# Side-chain replacements in a minibinder against a Lactococcus protein

How does a binder grip a helix whose greasy side chains lie interspersed with charged ones? It has to cover leucines and isoleucines while accommodating the lysines and aspartate beside them. That was the problem posed by this site on the prohead serine protease domain-containing protein from Lactococcus.

The target sequence, possibly one domain of the protein, was: MLILSGYAVRWNTLSNIIDKEDDPFYTALNEPYYEKISKNAFKDSLNNNNQLALIEHNFSQEIGKASDCSLILLEDDTGLKFQLQIKEDSLGINTFLKVISLEITGVSIGFNSIEYKYEKRDGKNILSIYKANLVEVSLTNKPLYPLTSVIKGNKKQFLLSKIDKLIHQY

The starting minibinder, of 81 residues, was: KKFDTKFTYDPKTKILTAKLLKYGKVIAVAKKKAKSNSKRARAKAMFKAVKELTEEVENEPESKEIYDALNEALEEIRKQQ

Folding the sequences together gives this model.
């Protein structure tokens, strides 16, 4: 099995600047803003077991999913950690090789905000997200959050995480 | 059959024993107290057996093939649910 792992977001770190083209919610503020995500923002959402792993937010380029345990998601003190057993088709193998060769190093997330607050801090408009529905985790070279990562994962750690998830579901 | 499972349940003690076999050899065993010999109770006991075996495997170069085999066993157990 081919394993990838990393952080899809780190808690309470600012995104890159978001303009109207990046987020349809921009219409509420009508000016550029940053966003940050609090620890536990996905705590309830992860129980839905319906998240996808994609390339560049493209739903036609699925490389794993939570429902079959190929995508394992965990919130820790650092951020949203993921582990991914890559599907061993041409798309998956090529993706794995791009991560190993450092052609892909970043991760981005797709989500719907549930609980959030706009605030101004140090001259910046900030959307602070406290609760959200996680839809997908994408591998990308243009992550919205700069402190994301994807690297070769550990097979033992992946298996132990997968077994723990299966035990809790039963 | 590469992987097989065996279960025994003692209704007096309520102890469910799960055994994982590879080519007829027992490779993992777990015991768990369970209210009944249900399909769900057997699955949990079997996942526990695979977990305990996985924890014992050292992270050595030769161990990488063992993790692939353990994932195969885990998927066969999951399919039986």
């Amino acid at each position: 099995m081919l394993i990838l792992s990393g952080y899809a977001v780190r808690w309470n770190t600012l995104s890159n600047i978001i303009d109207k083209e990046d987020d349809p919610f921009y219409t509420a503020l009508n000016e550029p803003y940053y966003e940050k995500i609090s620890k536990n923002a996905f705590k309830d959402s992860l129980n839905n077991n319906n998240q996808l792993a994609l390339i560049e937010h493209n739903f036609s380029q699925e490389i794993g999913k939570a429902s079959d345990c190929s995508l394992i998601l965990l919130e820790d003190d650092t951020g949203l950690k993921f582990q991914l057993q890559i599907k061993e088709d041409s798309l998956g193998i090529n993706t794995f090789l791009k991560v190993i060769s450092l052609e892909i190093t970043g991760v981005s997330i797709g989500f719907n905000s549930i609980e959030y607050k706009y605030e101004k801090r140090d001259g910046k408009n900030i959307l602070s997200i406290y609760k959200a529905n996680l839809v997908e985790v994408s591998l990308t070279n243009k992550p919205l959050y700069p402190l994301t990562s994807v690297i070769k994962g550990n097979k033992k750690q992946f298996l132990l995480s997968k077994i723990d998830k299966l035990i809790h579901q039963y | 059959k590469k992987f097989d499972t065996k279960f025994t349940y003692d209704p007096k003690t309520k102890i469910l024993t799960a055994k994982l076999l590879k080519y007829g050899k027992v490779i993992a065993v777990a015991k768990k107290k369970a209210k009944s010999n249900s399909k769900r109770a057997r699955a949990k006991a079997m996942f526990k057996a695979v977990k305990e075996l996985t924890e014992e495997v050292e992270n050595e170069p030769e161990s990488k093939e063992i993790y692939d085999a353990l994932n195969e066993a885990l998927e066969e157990i999951r399919k039986q649910q």

All structures and changes in binding were computed predictions, and none was checked by experiment. The binder met the target with two helices, and each trial altered the best design so far, the incumbent.

Trial 1. Binder Asn71, on the second helix, was changed to His. The asparagine had rested against target Met1 and Leu159 and hydrogen-bonded to Lys162. The variant was far inferior by the score and had no reliable binding pose. The ring probably fitted poorly where a small amide had sat.

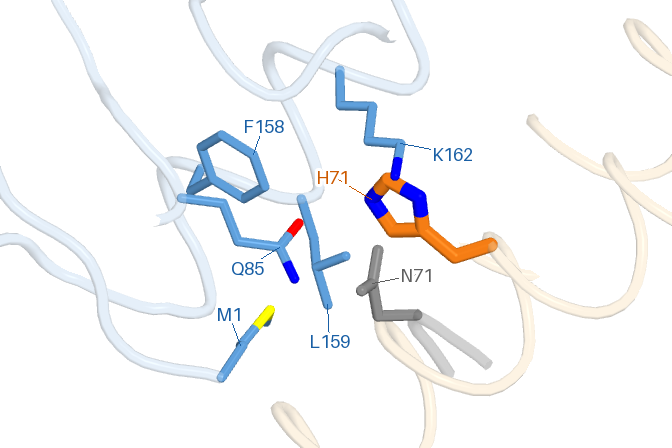
Asn71 to His is overlaid on the earlier pose, with the old side chain gray, the new one orange, and target Met1, Leu159, Lys162 and their neighbors blue. Dashes in these pictures mark polar contacts in a single prediction; the text goes by what most predictions agree on, which may be fewer bonds.

Trial 2. Binder Glu55 to Arg, on the first helix, came with Tyr67 to Thr, on the second. Glu55 had made a backbone hydrogen bond with target Lys156, and Tyr67 had lain against Lys155, Lys156 and Leu159. The pair greatly outperformed the start in silico and became the incumbent. Arg55 only grazed the target, while Thr67 kept Lys155 and Leu159. Binder Lys44 and Lys48 reached target Ile167 and Arg40 bonded to the Gln169 backbone, although binder Leu74 lost some packing. Shedding the ring may have let the helices settle differently.

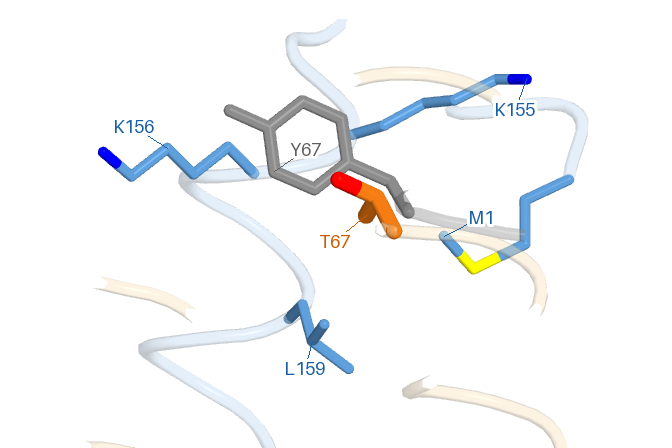
Tyr67 to Thr is shown with target Met1, Lys155, Lys156 and Leu159.

Trial 3. Phe47 to Ser and Thr54 to Ile both altered the binder's first helix. Phe47 had covered target Leu166, Ile167 and Tyr170, and Thr54 had touched Leu159 and Leu160. The calculation strongly disfavored the pair and gave no dependable complex. Losing the aromatic cover was a likely cause, though neither replacement was tested alone.

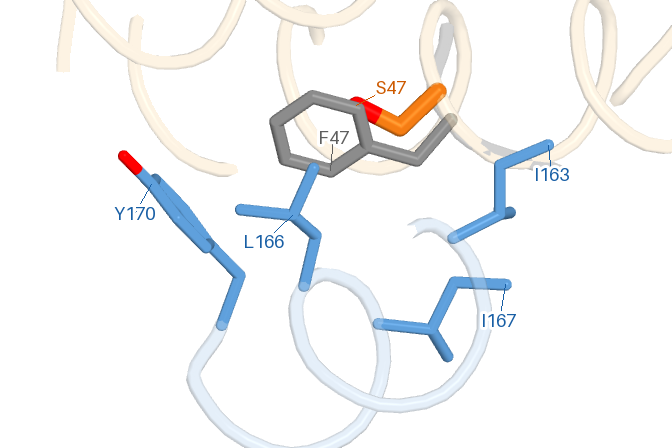
Phe47 to Ser is overlaid on the earlier pose beside target Leu166, Ile167 and Tyr170.

Trial 4. Binder Lys44 to Leu replaced a side chain lying along target Ile167 and Tyr170. It underperformed in silico. The binder shifted, Leu44 kept only Tyr170, and binder Arg40 lost its hold on Gln169 and Tyr170. Lysine's reach and charge may have suited this end of the target better.

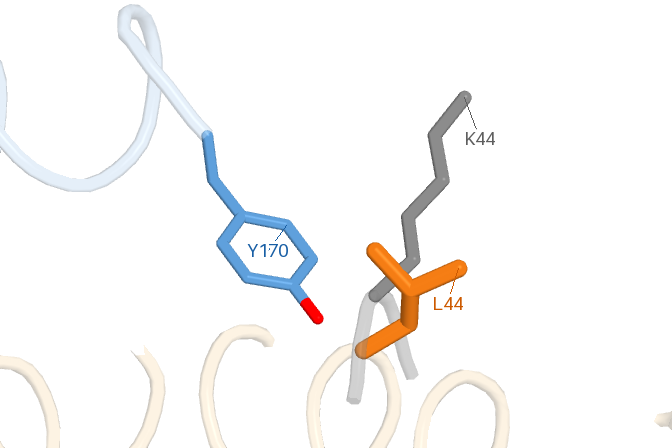
Lys44 to Leu is shown by target Tyr170, with the old binder overlaid on the new pose.

Trial 5. Binder Glu58 to Ile accompanied Arg78 to His. Glu58, in a loop, had brushed target Lys156, and Arg78, on the second helix, had leaned on Leu166. The result was far inferior by the score. With no trustworthy pose, the contacts could not explain why.

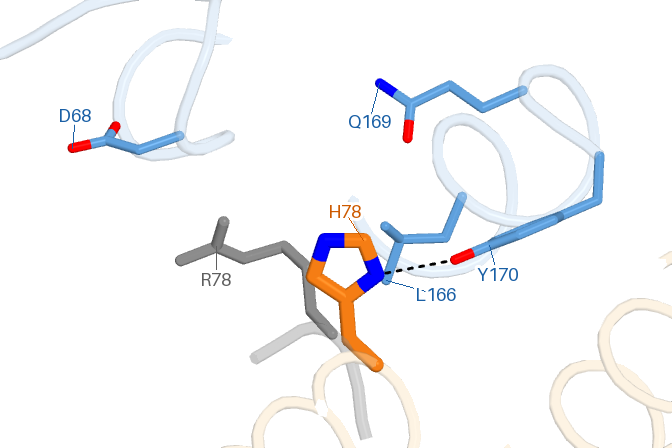
Arg78 to His is shown with target Asp68, Leu166, Gln169 and Tyr170.

Trial 6. Binder Thr67 to Tyr put the ring back where threonine had touched target Lys155 and Leu159. The calculation heavily disfavored it. Tyr67 regained Lys156, but binder Lys44 and Lys48 left Ile167, and Arg40 moved its hydrogen bond from Gln169 to Tyr170. Since Arg55 stayed, this isolated the value of Thr67 and suggested that bulk here altered the seating of the distant end.

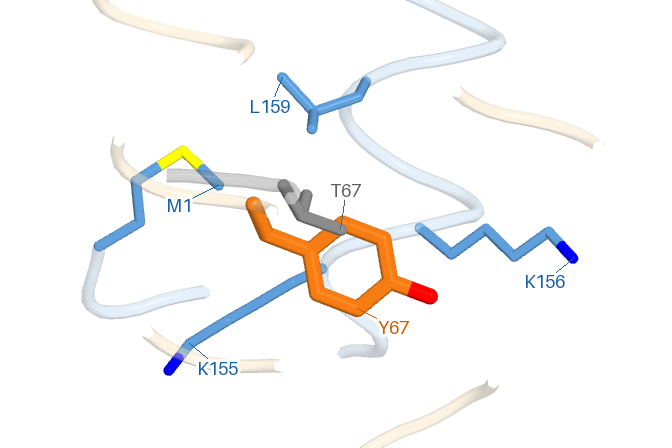
Thr67 to Tyr is shown with target Met1, Lys155, Lys156 and Leu159.

Trial 7. Binder Asn71 to Phe replaced the amide nestled among target Met1, Leu159 and Lys162. The variant underperformed badly in silico and could not be placed with confidence. Like histidine, phenylalanine was probably too bulky, and its side chain offered no hydrogen bond.

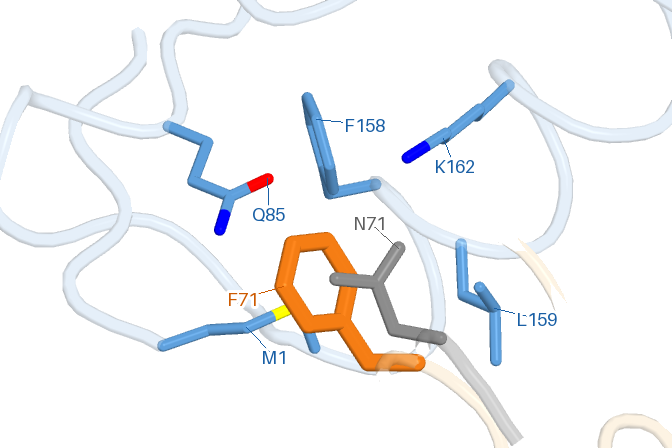
Asn71 to Phe is overlaid on the earlier pose beside target Met1, Leu159 and Lys162.

Trial 8. Binder Glu58 to Tyr was paired with Glu75 to Asp. Glu58 had skimmed target Lys156, and Glu75 had formed a salt bridge with Lys162. The pair was much inferior by the score, and its pose was uncertain. The shorter acid may have missed the lysine, but the tyrosine could also have been responsible.

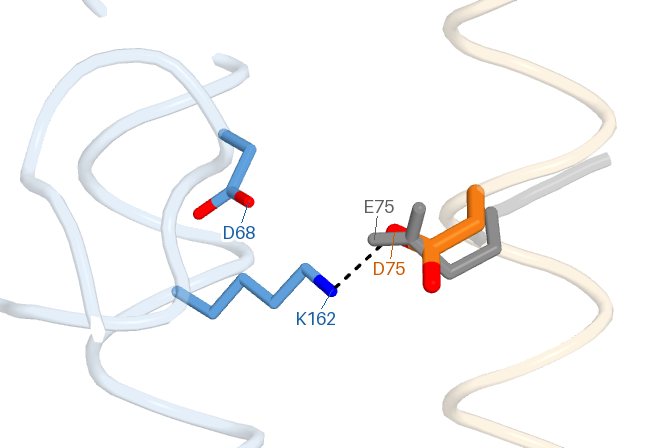
Glu75 to Asp is shown with target Asp68 and Lys162.

Trial 9. Binder Asp68 to Glu lengthened an acid that had bonded to the backbone of target Met1 and paired with Lys155. It was strongly disfavored by the calculation, and no convincing pose emerged. Because the charge was unchanged, the exact placement of the carboxylate apparently mattered.

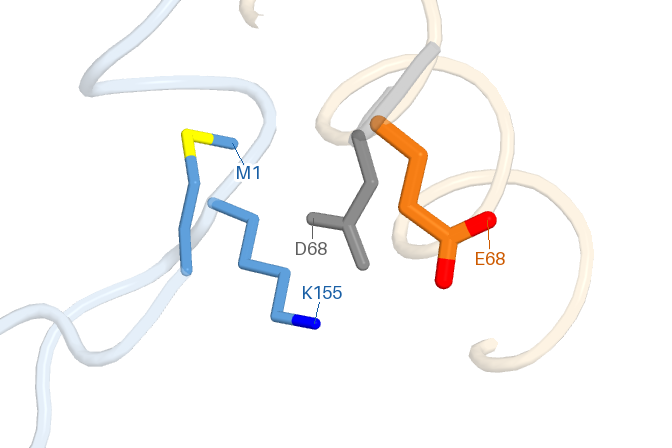
Binder Asp68 to Glu is overlaid on the earlier pose beside target Met1 and Lys155.

Trial 10. Binder Lys51 to Ile came with Asp68 to His. Lys51 had touched target Ile163 and formed a salt bridge with Asp164, while Asp68 had held Met1 and Lys155. The variant severely underperformed in silico and lacked a credible pose. Removing a charge pair from each helix was a plausible cause.

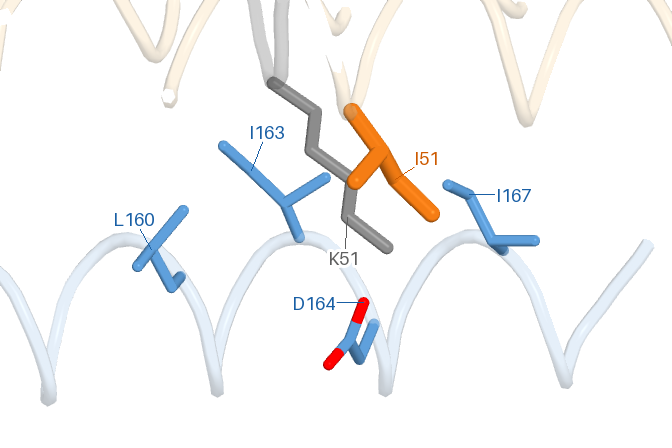
Lys51 to Ile is shown with target Leu160, Ile163, Asp164 and Ile167.

Trial 11. Binder Lys51 to Leu was combined with Leu74 to His. Lys51 had engaged target Ile163 and Asp164, and Leu74 had sat against Leu159 and Ile163. This was far inferior by the score, with no settled pose. The missing salt bridge, a polar ring on a greasy patch, or both may have been to blame.

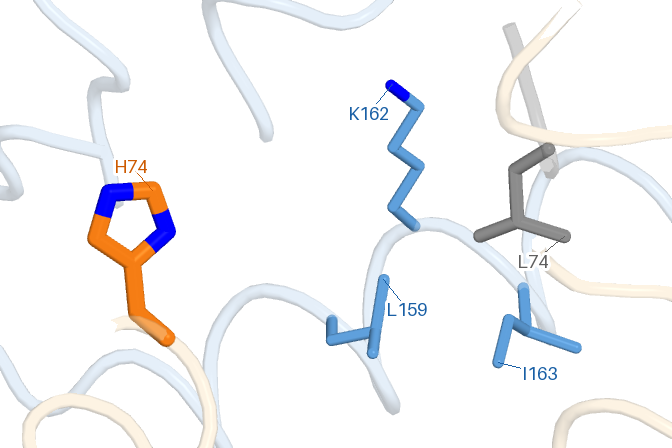
Leu74 to His is overlaid on the earlier pose beside target Leu159, Lys162 and Ile163.

Trial 12. Binder Arg78 to Lys kept the charge of a residue resting on target Leu166. The calculation disfavored it by a wide margin. Lys78 still touched Leu166 but lay near target Lys162, and the binder shifted, detaching its Arg40 from Gln169 and Tyr170. Repulsion between the lysines may have contributed.

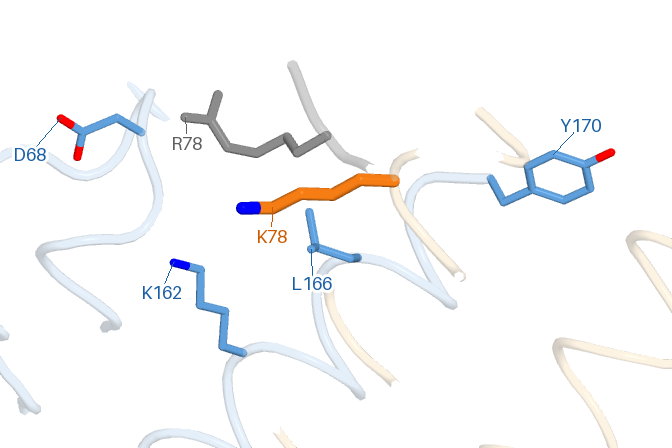
Arg78 to Lys is shown with target Asp68, Lys162, Leu166 and Tyr170.

Trial 13. Binder Lys44 to Glu reversed the charge beside target Ile167 and Tyr170. It greatly underperformed in silico, leaving the pose unresolved. Together with the milder setback from leucine, this suggested a preference for positive charge near the end of the target chain.

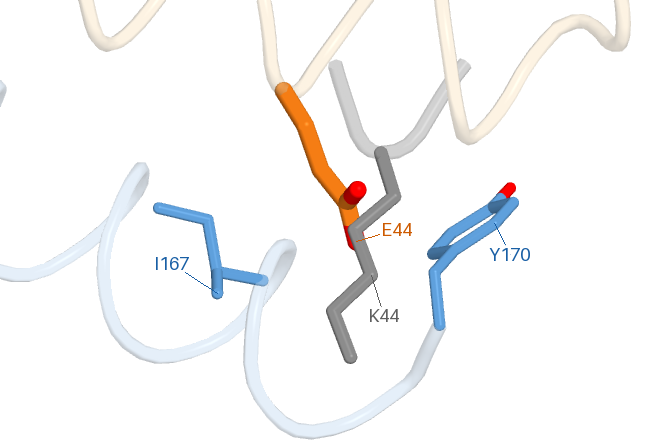
Lys44 to Glu is overlaid on the earlier pose beside target Ile167 and Tyr170.

Trial 14. Binder Lys64 to Glu reversed a second-helix charge that had made glancing contact with target Lys155. It was superior by the score and became the incumbent. Glu64 formed a salt bridge with Lys155, binder Asp68 packed against that same lysine, and binder Glu58 gained a backbone hydrogen bond with Lys156. Turning like charges into an attracting pair was the likely benefit.

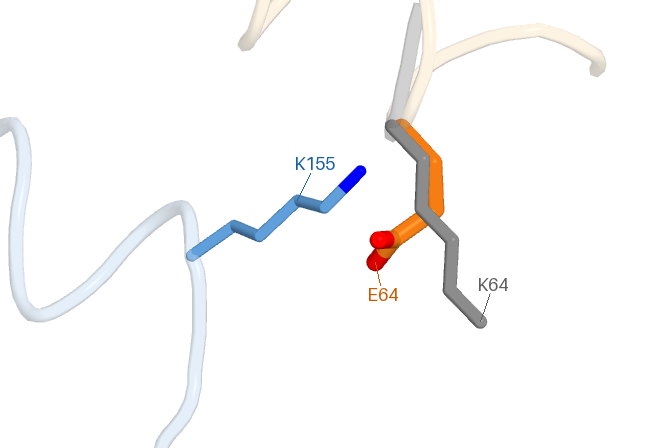
Lys64 to Glu is shown with target Lys155.

Trial 15. Binder Ala43 to Phe accompanied Glu75 to Gln. Ala43 had touched target Tyr170, and Glu75 had paired with Lys162. The variant was disfavored by the calculation. Phe43 still met Tyr170, and Gln75 made a hydrogen bond in place of the salt bridge. That exchange, or the added bulk, may have outweighed new polar contacts elsewhere.

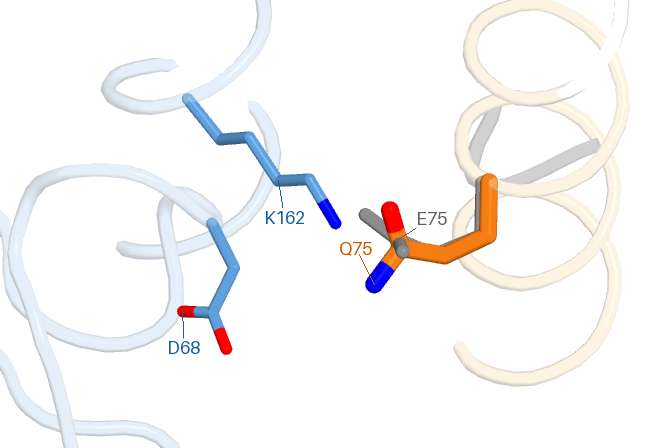
Glu75 to Gln is shown with target Asp68 and Lys162.

Trial 16. Binder Ala43 to Trp came with Thr54 to Glu. Ala43 had adjoined target Tyr170, and Thr54 had covered Leu159 and Leu160. The pair was far inferior by the score and yielded no reliable complex. Crowding by tryptophan and burial of an acid against leucines were both possible causes.

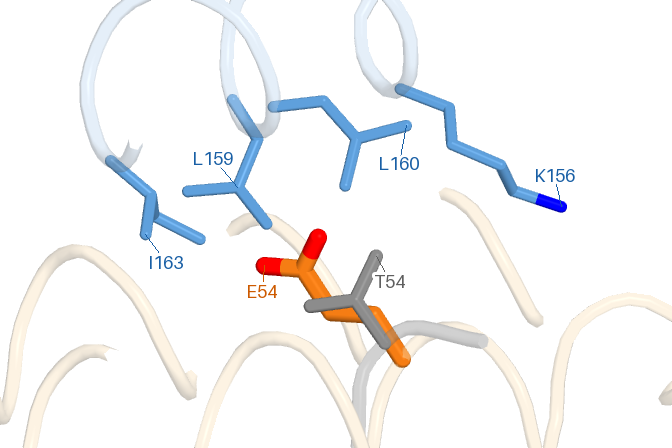
Thr54 to Glu is overlaid on the earlier pose beside target Lys156, Leu159 and Leu160.

Trial 17. Binder Glu64 to Trp was joined by Leu74 to Val. Glu64 had paired with target Lys155, and Leu74 in this incumbent had contacted Lys162, Ile163 and Leu166. The variant underperformed sharply in silico, with its placement in doubt. Removing the acid or shortening the hydrophobic side chain could each have hurt.

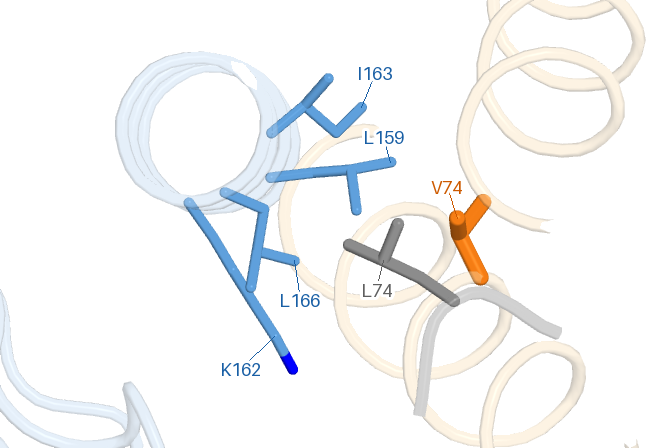
Leu74 to Val is overlaid on the earlier pose beside target Lys162, Ile163 and Leu166.

Trial 18. Binder Arg40 to Lys replaced a residue that had bonded to the backbone of target Gln169 and lain against Tyr170. The calculation strongly disfavored it. Lys40 scarcely reached Tyr170, the pose moved, and binder Lys44 and Lys48 left Ile167. Arginine's broad guanidinium group seemed to supply something that charge alone did not.

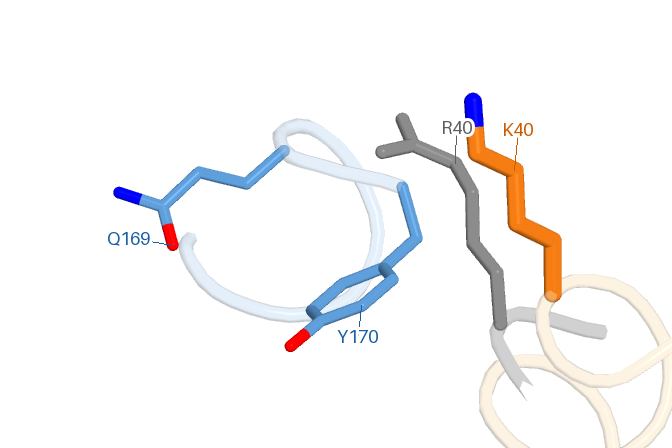
Arg40 to Lys is shown with target Gln169 and Tyr170.

The best design overall carried Glu55 to Arg, Lys64 to Glu and Tyr67 to Thr, and was far superior to the start by the score. Its sequence was: KKFDTKFTYDPKTKILTAKLLKYGKVIAVAKKKAKSNSKRARAKAMFKAVKELTREVENEPESEEITDALNEALEEIRKQQ

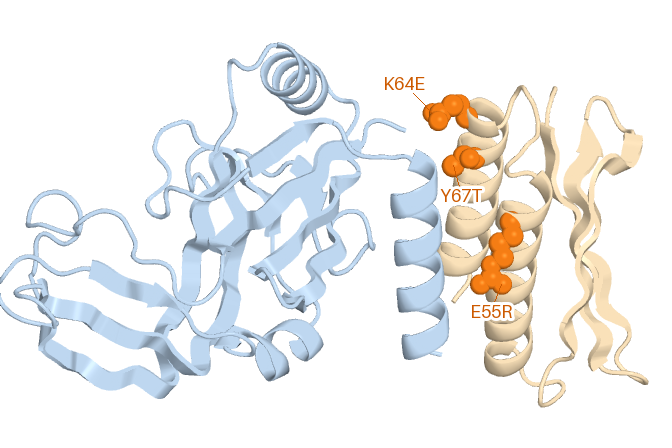
The final complex is shown with the target pale blue, the binder pale orange, and side chains differing from the start as orange spheres.

What, then, did this target want? The predictions favored covering its hydrophobic stripe, from Leu159 to Tyr170, with an aromatic ring at binder position 47, a leucine at 74 and a modest, uncharged threonine at 54, although these positions were only changed in pairs. Around that core they favored complementary charges: binder Glu64 and Asp68 for target Lys155, binder Glu75 for target Lys162, and binder Lys51 for target Asp164. Near the end of the target helix, they favored the binder's long, basic Arg40, Lys44 and Arg78.

The predictions also favored small polar side chains at binder positions 67 and 71, where rings were best avoided. They argued against leucine or an acid at 44, and against assuming that equal charge meant equal fit: the modelled interface preferred aspartate to glutamate at binder position 68, and arginine to lysine at 40 and 78.